How does a binder cover exposed hydrophobic side chains without stranding the charged ones beside them? That is the problem posed by this patch of helices and loops on a bacterial ferritin family protein. The binder is a nanobody, with recognition loops CDR1, CDR2 and CDR3. Every structure and outcome here is a computed prediction, untested in the lab.

Target: MKNDLTAVEVIGMGIRSEQDAAAFYGKVSKKVKNPLVRAKFEQLAREEVGHKAMLVAMYQKITGEKNPPQIPGEPDTAEKGGVLIDVEDMEELLNFAIFREQESSRFYSEAASFSKDPSGKRTLEYLAGIERAHEAMLAEEKAAFLRDRDWYLNNDDIQLVGP

Starting nanobody: QVQLVESGGGLVQAGDSLRLSCAASGLTFSDYAMGWFRQAPGREREFVASIYSNGIRTYGTDSVKGRFAISRDNAKNTMYLQMNSLKPEDTAVYYCAASSFYFVRLLPDYWGQGTQVTVSS

Computed backbone of the complex, before any changes:
């Protein structure tokens, strides 16, 4: 992260990153028939939408404007679900998810270290912590996938989810 | 010192193909996300495609994804953009970019100087 980014630029980057993450997890959830696994990715998608909302609120407080500016070069598809990812293999998707969460946690931690606003700093530290928790959970998901790939992807036996 | 050098641009006819190359030096290439951007006269720079260190590829639009293919050769420290079925609206200066974050399309750390692609009808 460059040291000369403004608070507005950092928040805008975070908003876009969370929107991309929500779209990514939504797409991953649709590749899984196992309802236990699908629900986990749907919840991750909802949590990333919540993170985006927190960052939008920070943006509005700082600037007084309703919507953050578009990042230069950003395609219109970003508002409809992010960039077009060219990977279908579940292990590679899980590796990317873990990588994304590591980088997002690093991003928010570094942004917090440069923040001069105590409230903004606390929010960024909170987001860094949540992204670290997501990384740990996804590492467990990868381990589960590797133990039984077919069960992870394809099991739809609802007897496993209830009494 | 990090340098990104694009090559392979030129003047072609609509429907032709071109392959752009980006040679990188001064960085550990396999650790970087790499990307292509383009800028047409009088327009803002726009994202074309990226390829992450783990090989995942992303594209800016369905039109680009169906016609362009991004790739990398870590042994040669080189990224490529294969551009097929070129259209006059693809006319632009094409820039190589590199980022140590997955944010290559959002905030590249390094930029090349660009290579001109001109597609005549």
């Amino acid at each position: 992260m460059k040291n000369d980014l403004t608070a507005v630029e950092v928040i805008g980057m975070g908003i876009r990153s969370e929107q991309d993450a929500a779209a990514f997890y939504g797409k991953v959830s649709k590749k899984v028939k196992n309802p236990l696994v699908r629900a986990k990715f749907e919840q991750l998608a909802r949590e990333e939408v919540g993170h985006k909302a927190m960052l939008v609120a920070m943006y509005q407080k700082i600037t007084g404007e309703k919507n953050p500016p578009q990042i230069p070069g950003e395609p219109d598809t970003a508002e409809k679900g992010g960039v077009l990812i060219d990977v279908e293999d579940m292990e590679e998707l899980l590796n990317f998810a873990i990588f994304r969460e590591q980088e997002s946690s690093r991003f928010y931690s570094e942004a917090a270290s440069f923040s001069k606003d105590p409230s903004g700093k606390r929010t960024l530290e909170y987001l860094a912590g949540i992204e670290r928790a997501h990384e740990a959970m996804l590492a467990e998901e990868k381990a589960a996938f590797l133990r039984d790939r077919d069960w992870y992807l394809n099991n739809d036996d609802i007897q496993l989810v209830g009494p | 010192q990090v340098q990104l050098v694009e090559s392979g641009g030129g003047l072609v006819q609509a429907g032709d193909s071109l392959r752009l190359s980006c040679a990188a030096s001064g960085l550990t290439f396999s650790d970087y996300a790499m990307g292509w951007f383009r800028q047409a006269p009088g327009r803002e720079r726009e994202f074309v495609a990226s390829i992450y260190s783990n090989g995942i590829r992303t594209y800016g639009t369905d039109s680009v994804k169906g016609r362009f293919a991004i790739s990398r050769d870590n042994a040669k420290n080189t990224m490529y953009l294969q551009m097929n079925s070129l259209k006059p609206e693809d006319t632009a200066v094409y820039y190589c970019a590199a980022s140590s974050f997955y944010f290559v399309r959002l905030l590249p750390d390094y930029w090349g100087q660009g290579t001109q692609v001109t597609v005549s009808s």

Numbering runs sequentially along each chain, without an antibody scheme. Each trial is compared with the current lead, initially the starting nanobody.

## Trial 1: Ile56 and Leu107

Q: The starting nanobody has no reliable placement, so its contacts are unknown. What if it carries threonine in place of Ile56 and serine in place of Leu107?

A: It underperforms in silico. Placement remains uncertain, so no contacts explain why.

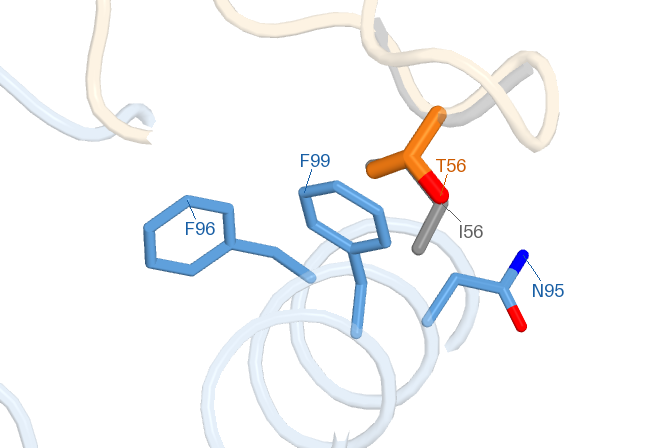
Threonine (new, orange) in place of Ile56 (old, gray) near target Asn95, Phe96 and Phe99 (blue), with the old binder overlaid on the new pose. The close-ups each come from a single predicted structure, whose polar contacts are dashed; the description keeps to bonds found in a majority of the models.

## Trial 2: Ala33 and Arg105

Q: From the same start, what about histidine in place of Ala33 and aspartate in place of Arg105?

A: A large predicted gain makes this the current lead. His33 rests against target Phe99 and hydrogen-bonds to Glu103, while Asp105 touches target Val83. Histidine's polar ring plausibly suits those aromatic and acidic neighbours, though either replacement could be responsible.

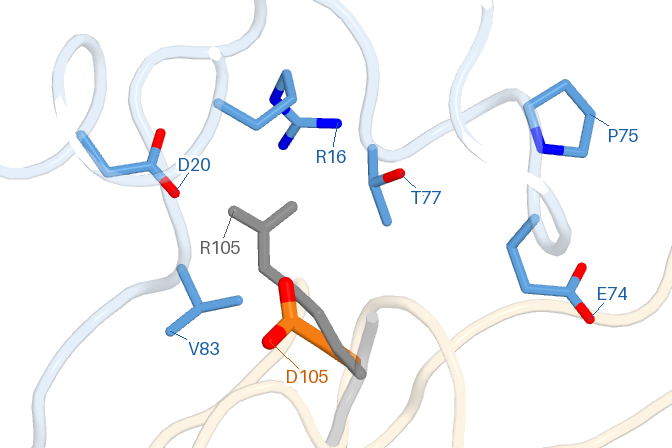
Aspartate in place of Arg105, near target Arg16, Asp20 and Val83.

## Trial 3: Tyr59 and Leu106

Q: Tyr59 makes a backbone hydrogen bond with target Leu84 and touches Asp86; Leu106 meets target Arg16. How do tryptophan in place of Tyr59 and isoleucine in place of Leu106 fare?

A: They come out far behind in the prediction, with no dependable placement. The larger ring or shifted branch may fit poorly.

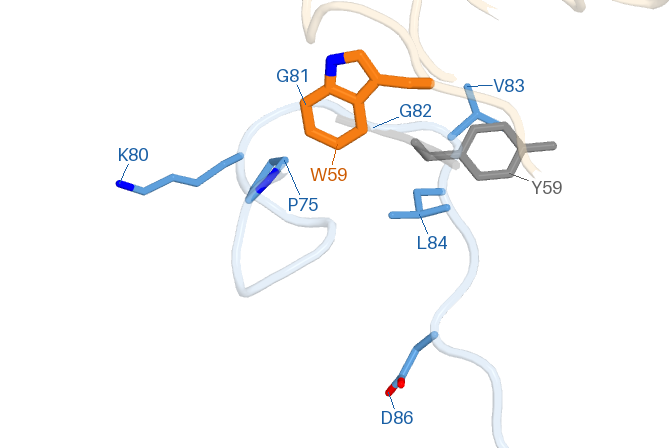
Tryptophan in place of Tyr59, near target Val83, Leu84 and Asp86.

## Trial 4: Tyr102 and Leu106

Q: Tyr102 hydrogen-bonds to target Ser17 and Arg100 and lies against Phe99 and Glu103; Leu106 touches target Arg16. What about arginine in place of each?

A: The predicted effect is strongly negative, and the docking becomes uncertain. Repulsion from the target's arginines is a plausible cause.

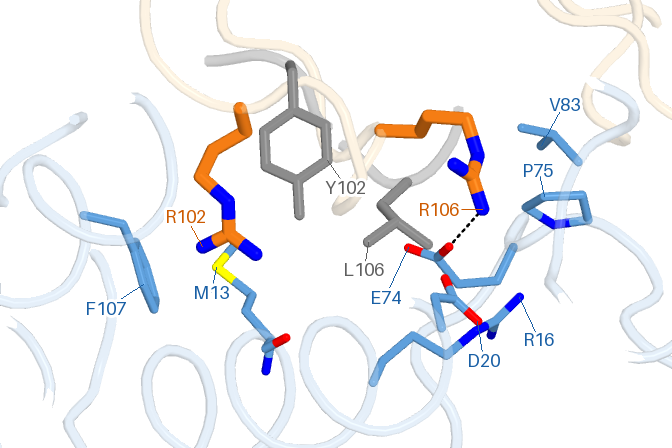
Arginines in place of Tyr102 and Leu106, with target Met13, Arg16 and Phe107.

## Trial 5: Tyr52 and Pro108

Q: Tyr52 sits against target Phe96 and Phe99, while Pro108 grazes target Lys2. What follows from arginine in place of Tyr52 and tyrosine in place of Pro108?

A: A large predicted loss, with no settled interface. Arginine may be a poor substitute within an aromatic cluster.

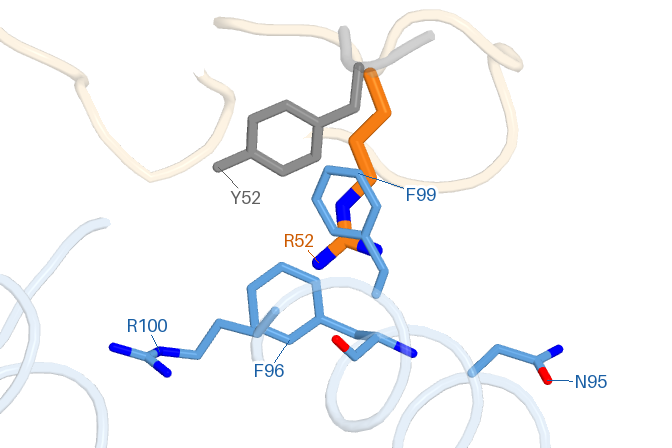
Arginine in place of Tyr52, overlaid on the earlier pose near target Phe96 and Phe99.

## Trial 6: Tyr102 and Phe103

Q: Tyr102 links target Ser17 and Arg100, and Phe103 covers target Met13, Ser17 and Phe107. What about glutamate in place of Tyr102 and alanine in place of Phe103?

A: This is expected to hurt greatly. No reliable complex emerges, perhaps because removing both rings strips CDR3 of packing surface.

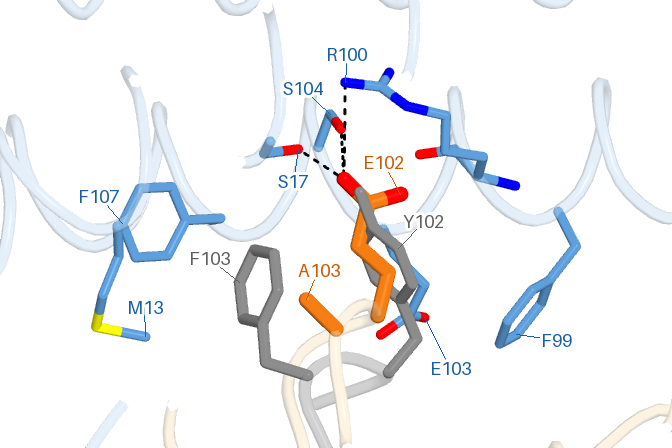
Glutamate in place of Tyr102 and alanine in place of Phe103, near target Met13, Arg100 and Phe107.

## Trial 7: Phe101 and Phe103

Q: Phe101 contacts target Met1, Arg106 and Phe107; Phe103 meets target Met13, Ser17 and Phe107. How do tryptophan in place of Phe101 and proline in place of Phe103 compare?

A: They underperform in silico. Trp101 adds target Glu110, but Pro103 only brushes target Arg16 and Asp20, and Tyr102 loses its bond to target Ser17. Proline may distort the loop.

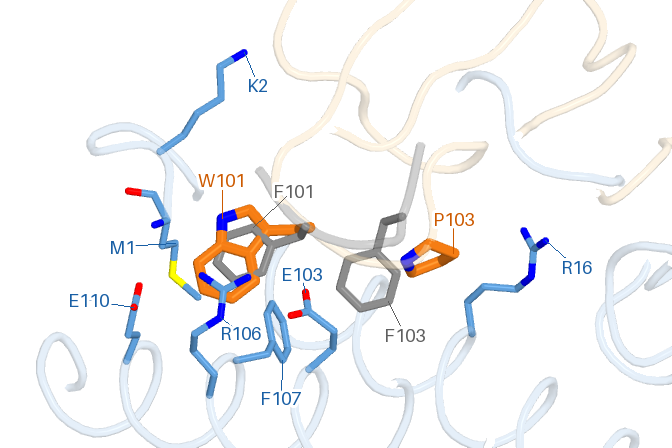
Tryptophan in place of Phe101 and proline in place of Phe103, near target Arg16, Arg106 and Phe107.

## Trial 8: His33 and Arg57

Q: His33 engages target Phe99 and Glu103; Arg57 holds target Asp86 through a salt bridge and backbone hydrogen bond. What about leucine in place of His33 and valine in place of Arg57?

A: The predicted loss is large, and placement turns unreliable. Neither new side chain can hydrogen-bond to an acid, which probably matters.

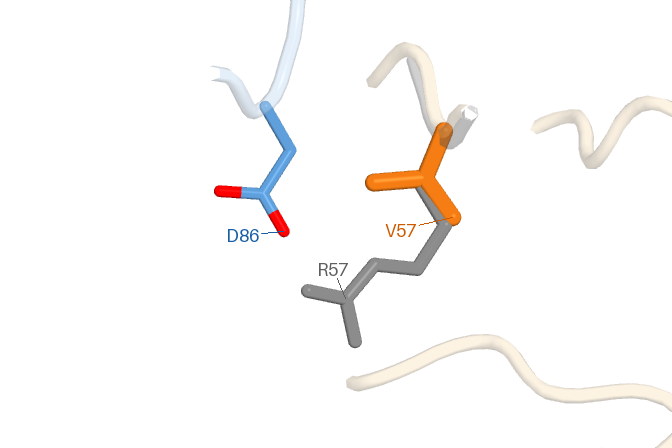
Valine in place of Arg57, overlaid on the earlier pose beside target Asp86.

## Trial 9: Tyr59 and Ser100

Q: Through their backbones, Tyr59 bonds to target Leu84 and Ser100 to target Arg106. What happens with asparagine in place of Tyr59 and glutamate in place of Ser100?

A: The pair comes out far behind in the prediction. Glu100 gains a salt bridge to target Arg106 but approaches the like-charged Glu110. Asn59 loses the backbone bond, and binder Phe47 and Thr58 lose their packing, suggesting that the target loop slips away.

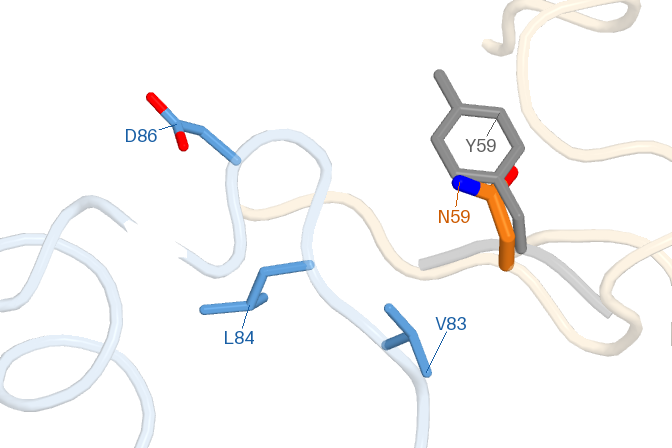
Asparagine in place of Tyr59, near target Val83, Leu84 and Asp86.

## Trial 10: Asn54 and Leu106

Q: Asn54 touches target Phe99, and Leu106 target Arg16. How about phenylalanine in place of Asn54 and asparagine in place of Leu106?

A: The variant underperforms badly in silico and cannot be placed reliably. Crowding at 54 or lost hydrophobic contact at 106 could be responsible.

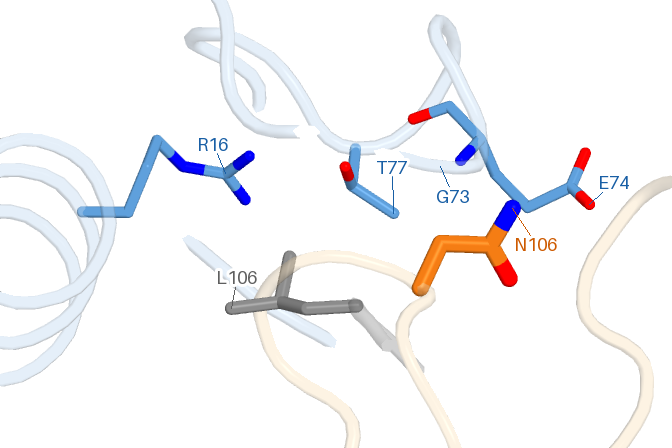
Asparagine in place of Leu106, overlaid on the earlier pose near target Arg16 and Glu74.

## Trial 11: His33 and Tyr59

Q: His33 meets target Phe99 and Glu103, and Tyr59 target Leu84 and Asp86. What about arginine in place of His33 and alanine in place of Tyr59?

A: The predicted effect is sharply negative, leaving no trustworthy contacts. Arginine may be too long, or alanine too small.

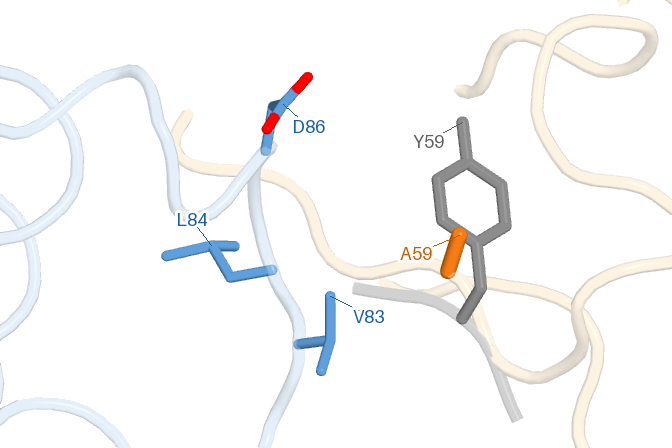
Alanine in place of Tyr59, near target Val83, Leu84 and Asp86.

## Trial 12: Asn54 and Phe101

Q: Asn54 touches target Phe99; Phe101 contacts target Met1, Arg106 and Phe107. What comes of isoleucine in place of Asn54 and leucine in place of Phe101?

A: This outperforms in silico and becomes the current lead. Ile54 stays on target Phe99, Leu101 only skims target Met13 and Arg106, and binder Lys65 reaches target Leu84. A more hydrophobic partner for Phe99 may help, though neither replacement is tested alone.

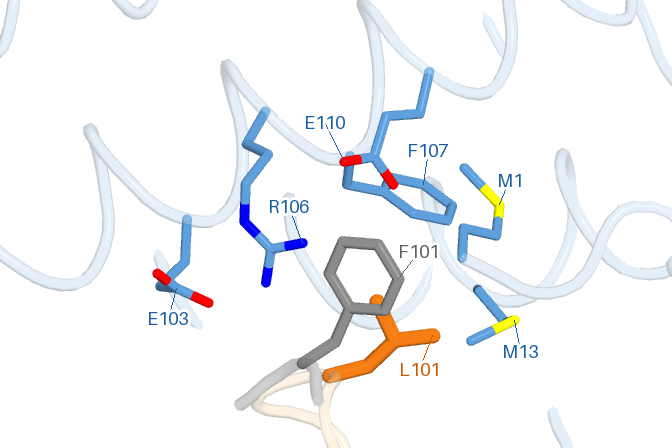
Leucine in place of Phe101, near target Met13, Arg106 and Phe107.

## Trial 13: Asp105 and Leu106

Q: Asp105 now forms a salt bridge with target Arg16 and touches Val83; Leu106 meets target Arg16 and Pro72. What about glutamate in place of Asp105 and valine in place of Leu106?

A: A predicted loss. The salt bridge and Pro72 contact disappear, suggesting that side-chain length matters even when the chemistry is preserved.

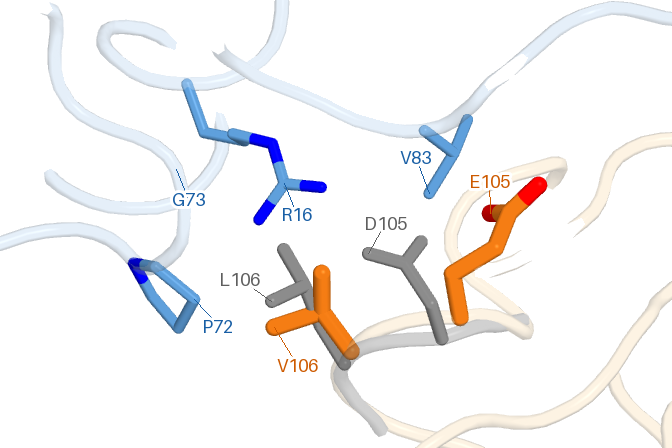
Glutamate in place of Asp105 and valine in place of Leu106, near target Arg16, Pro72 and Val83.

## Trial 14: Ile54 and Tyr102

Q: Both residues touch target Phe99, and Tyr102 bonds to target Ser17 and Arg100. How do glycine in place of Ile54 and glutamate in place of Tyr102 fare?

A: They are expected to hurt considerably. The docking becomes doubtful, possibly because Phe99 loses hydrophobic cover.

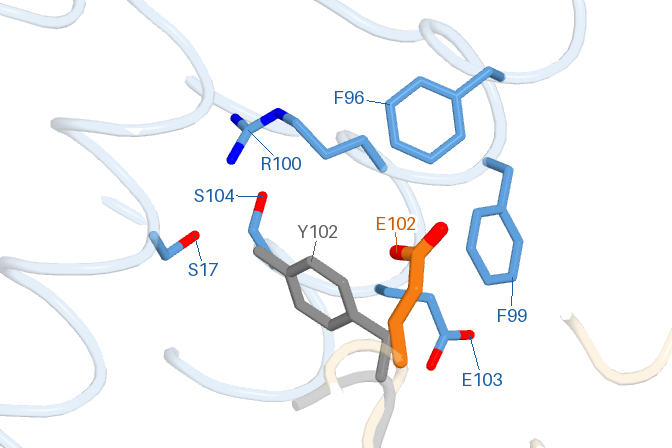
Glutamate in place of Tyr102, overlaid on the earlier pose near target Ser17, Phe99 and Arg100.

## Trial 15: Ile56 and Thr58

Q: Ile56 lies against target Val87 and Phe96, and Thr58 against target Val83 and Ile85. What about lysine in place of Ile56 and isoleucine in place of Thr58?

A: They fall far behind in the prediction, without a credible placement. Lysine may bring charge into a greasy patch, or isoleucine may crowd the target loop.

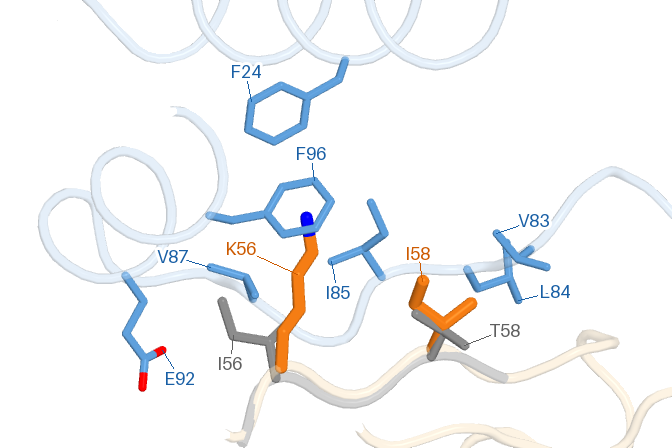
Lysine in place of Ile56 and isoleucine in place of Thr58, overlaid on the earlier pose near target Ile85, Val87 and Phe96.

## Trial 16: Tyr52 and Tyr102

Q: Tyr52 contacts target Phe96 and Phe99; Tyr102 spans target Ser17, Phe99 and Arg100. What happens with aspartate in place of Tyr52 and leucine in place of Tyr102?

A: The predicted loss is large, and the interface unresolved. Losing aromatic packing and tyrosine's hydrogen bonds is a likely reason.

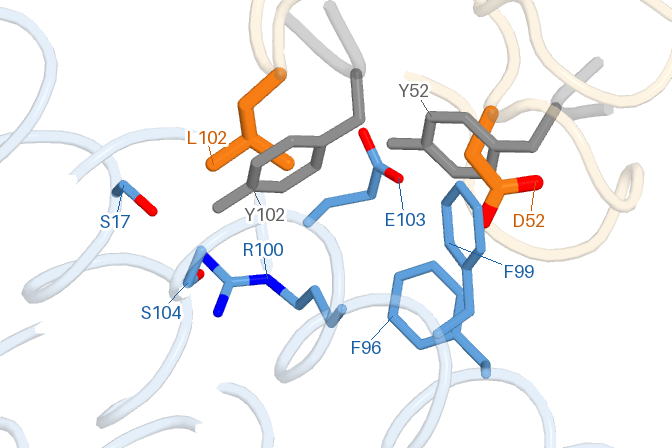
Aspartate in place of Tyr52 and leucine in place of Tyr102, near target Phe96, Phe99 and Arg100.

## Trial 17: Thr58 and Phe103

Q: Thr58 touches target Val83 and Ile85; Phe103 covers target Met13, Ser17 and Phe107. What about serine in place of Thr58 and leucine in place of Phe103?

A: The pair comes out ahead in the prediction and is kept. Of those contacts, only Phe107 is lost, while Tyr52 gains target Ile85 and Leu106 gains target Met13. Smaller side chains may let their neighbours settle closer.

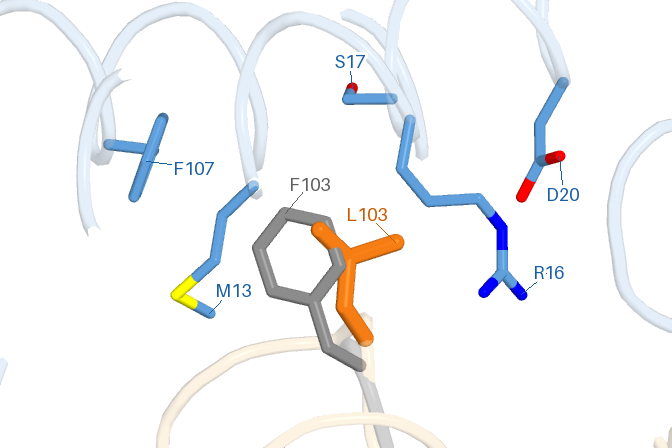
Leucine in place of Phe103, near target Met13, Ser17 and Phe107.

## What this target wants

The best design, from trial 17, carries His33, Ile54, Ser58, Leu101, Leu103 and Asp105. It far outperforms the start in silico, with a confidently modelled interface.

Final nanobody: QVQLVESGGGLVQAGDSLRLSCAASGLTFSDYHMGWFRQAPGREREFVASIYSIGIRSYGTDSVKGRFAISRDNAKNTMYLQMNSLKPEDTAVYYCAASSLYLVDLLPDYWGQGTQVTVSS

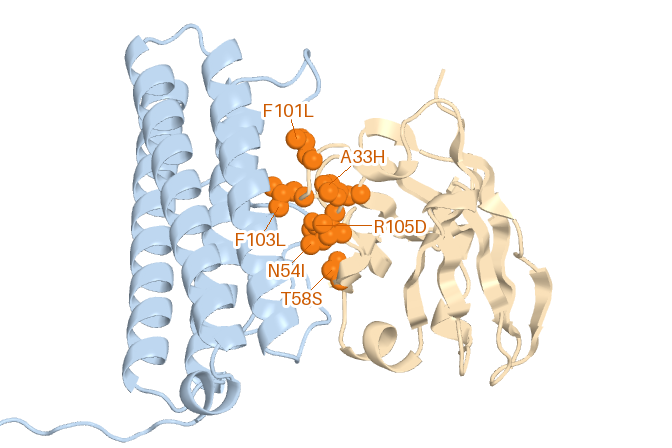
The final complex, with the target pale blue, the binder pale orange and the changed side chains as orange spheres.

The predictions favor hydrophobic cover for target Phe96 and Phe99, supplied by binder Tyr52, Ile54 and Ile56. Nearby they favor rings that also hydrogen-bond: His33 to target Glu103, and Tyr102 to target Ser17, Arg100 and Ser104.

Along the target loop from Val83 to Val87, the favored design pairs backbones through Arg57 and Tyr59, with a small residue between them. Salt bridges join Arg57 to target Asp86 and Asp105 to target Arg16, while binder leucines 101, 103, 106 and 107 gather around target Met13.

Because replacements come in pairs, single-position rules remain inferences. Still, the predictions argue against charge at binder positions 52 and 56, proline at 103, and giving up His33, Tyr59, Tyr102 or Leu106.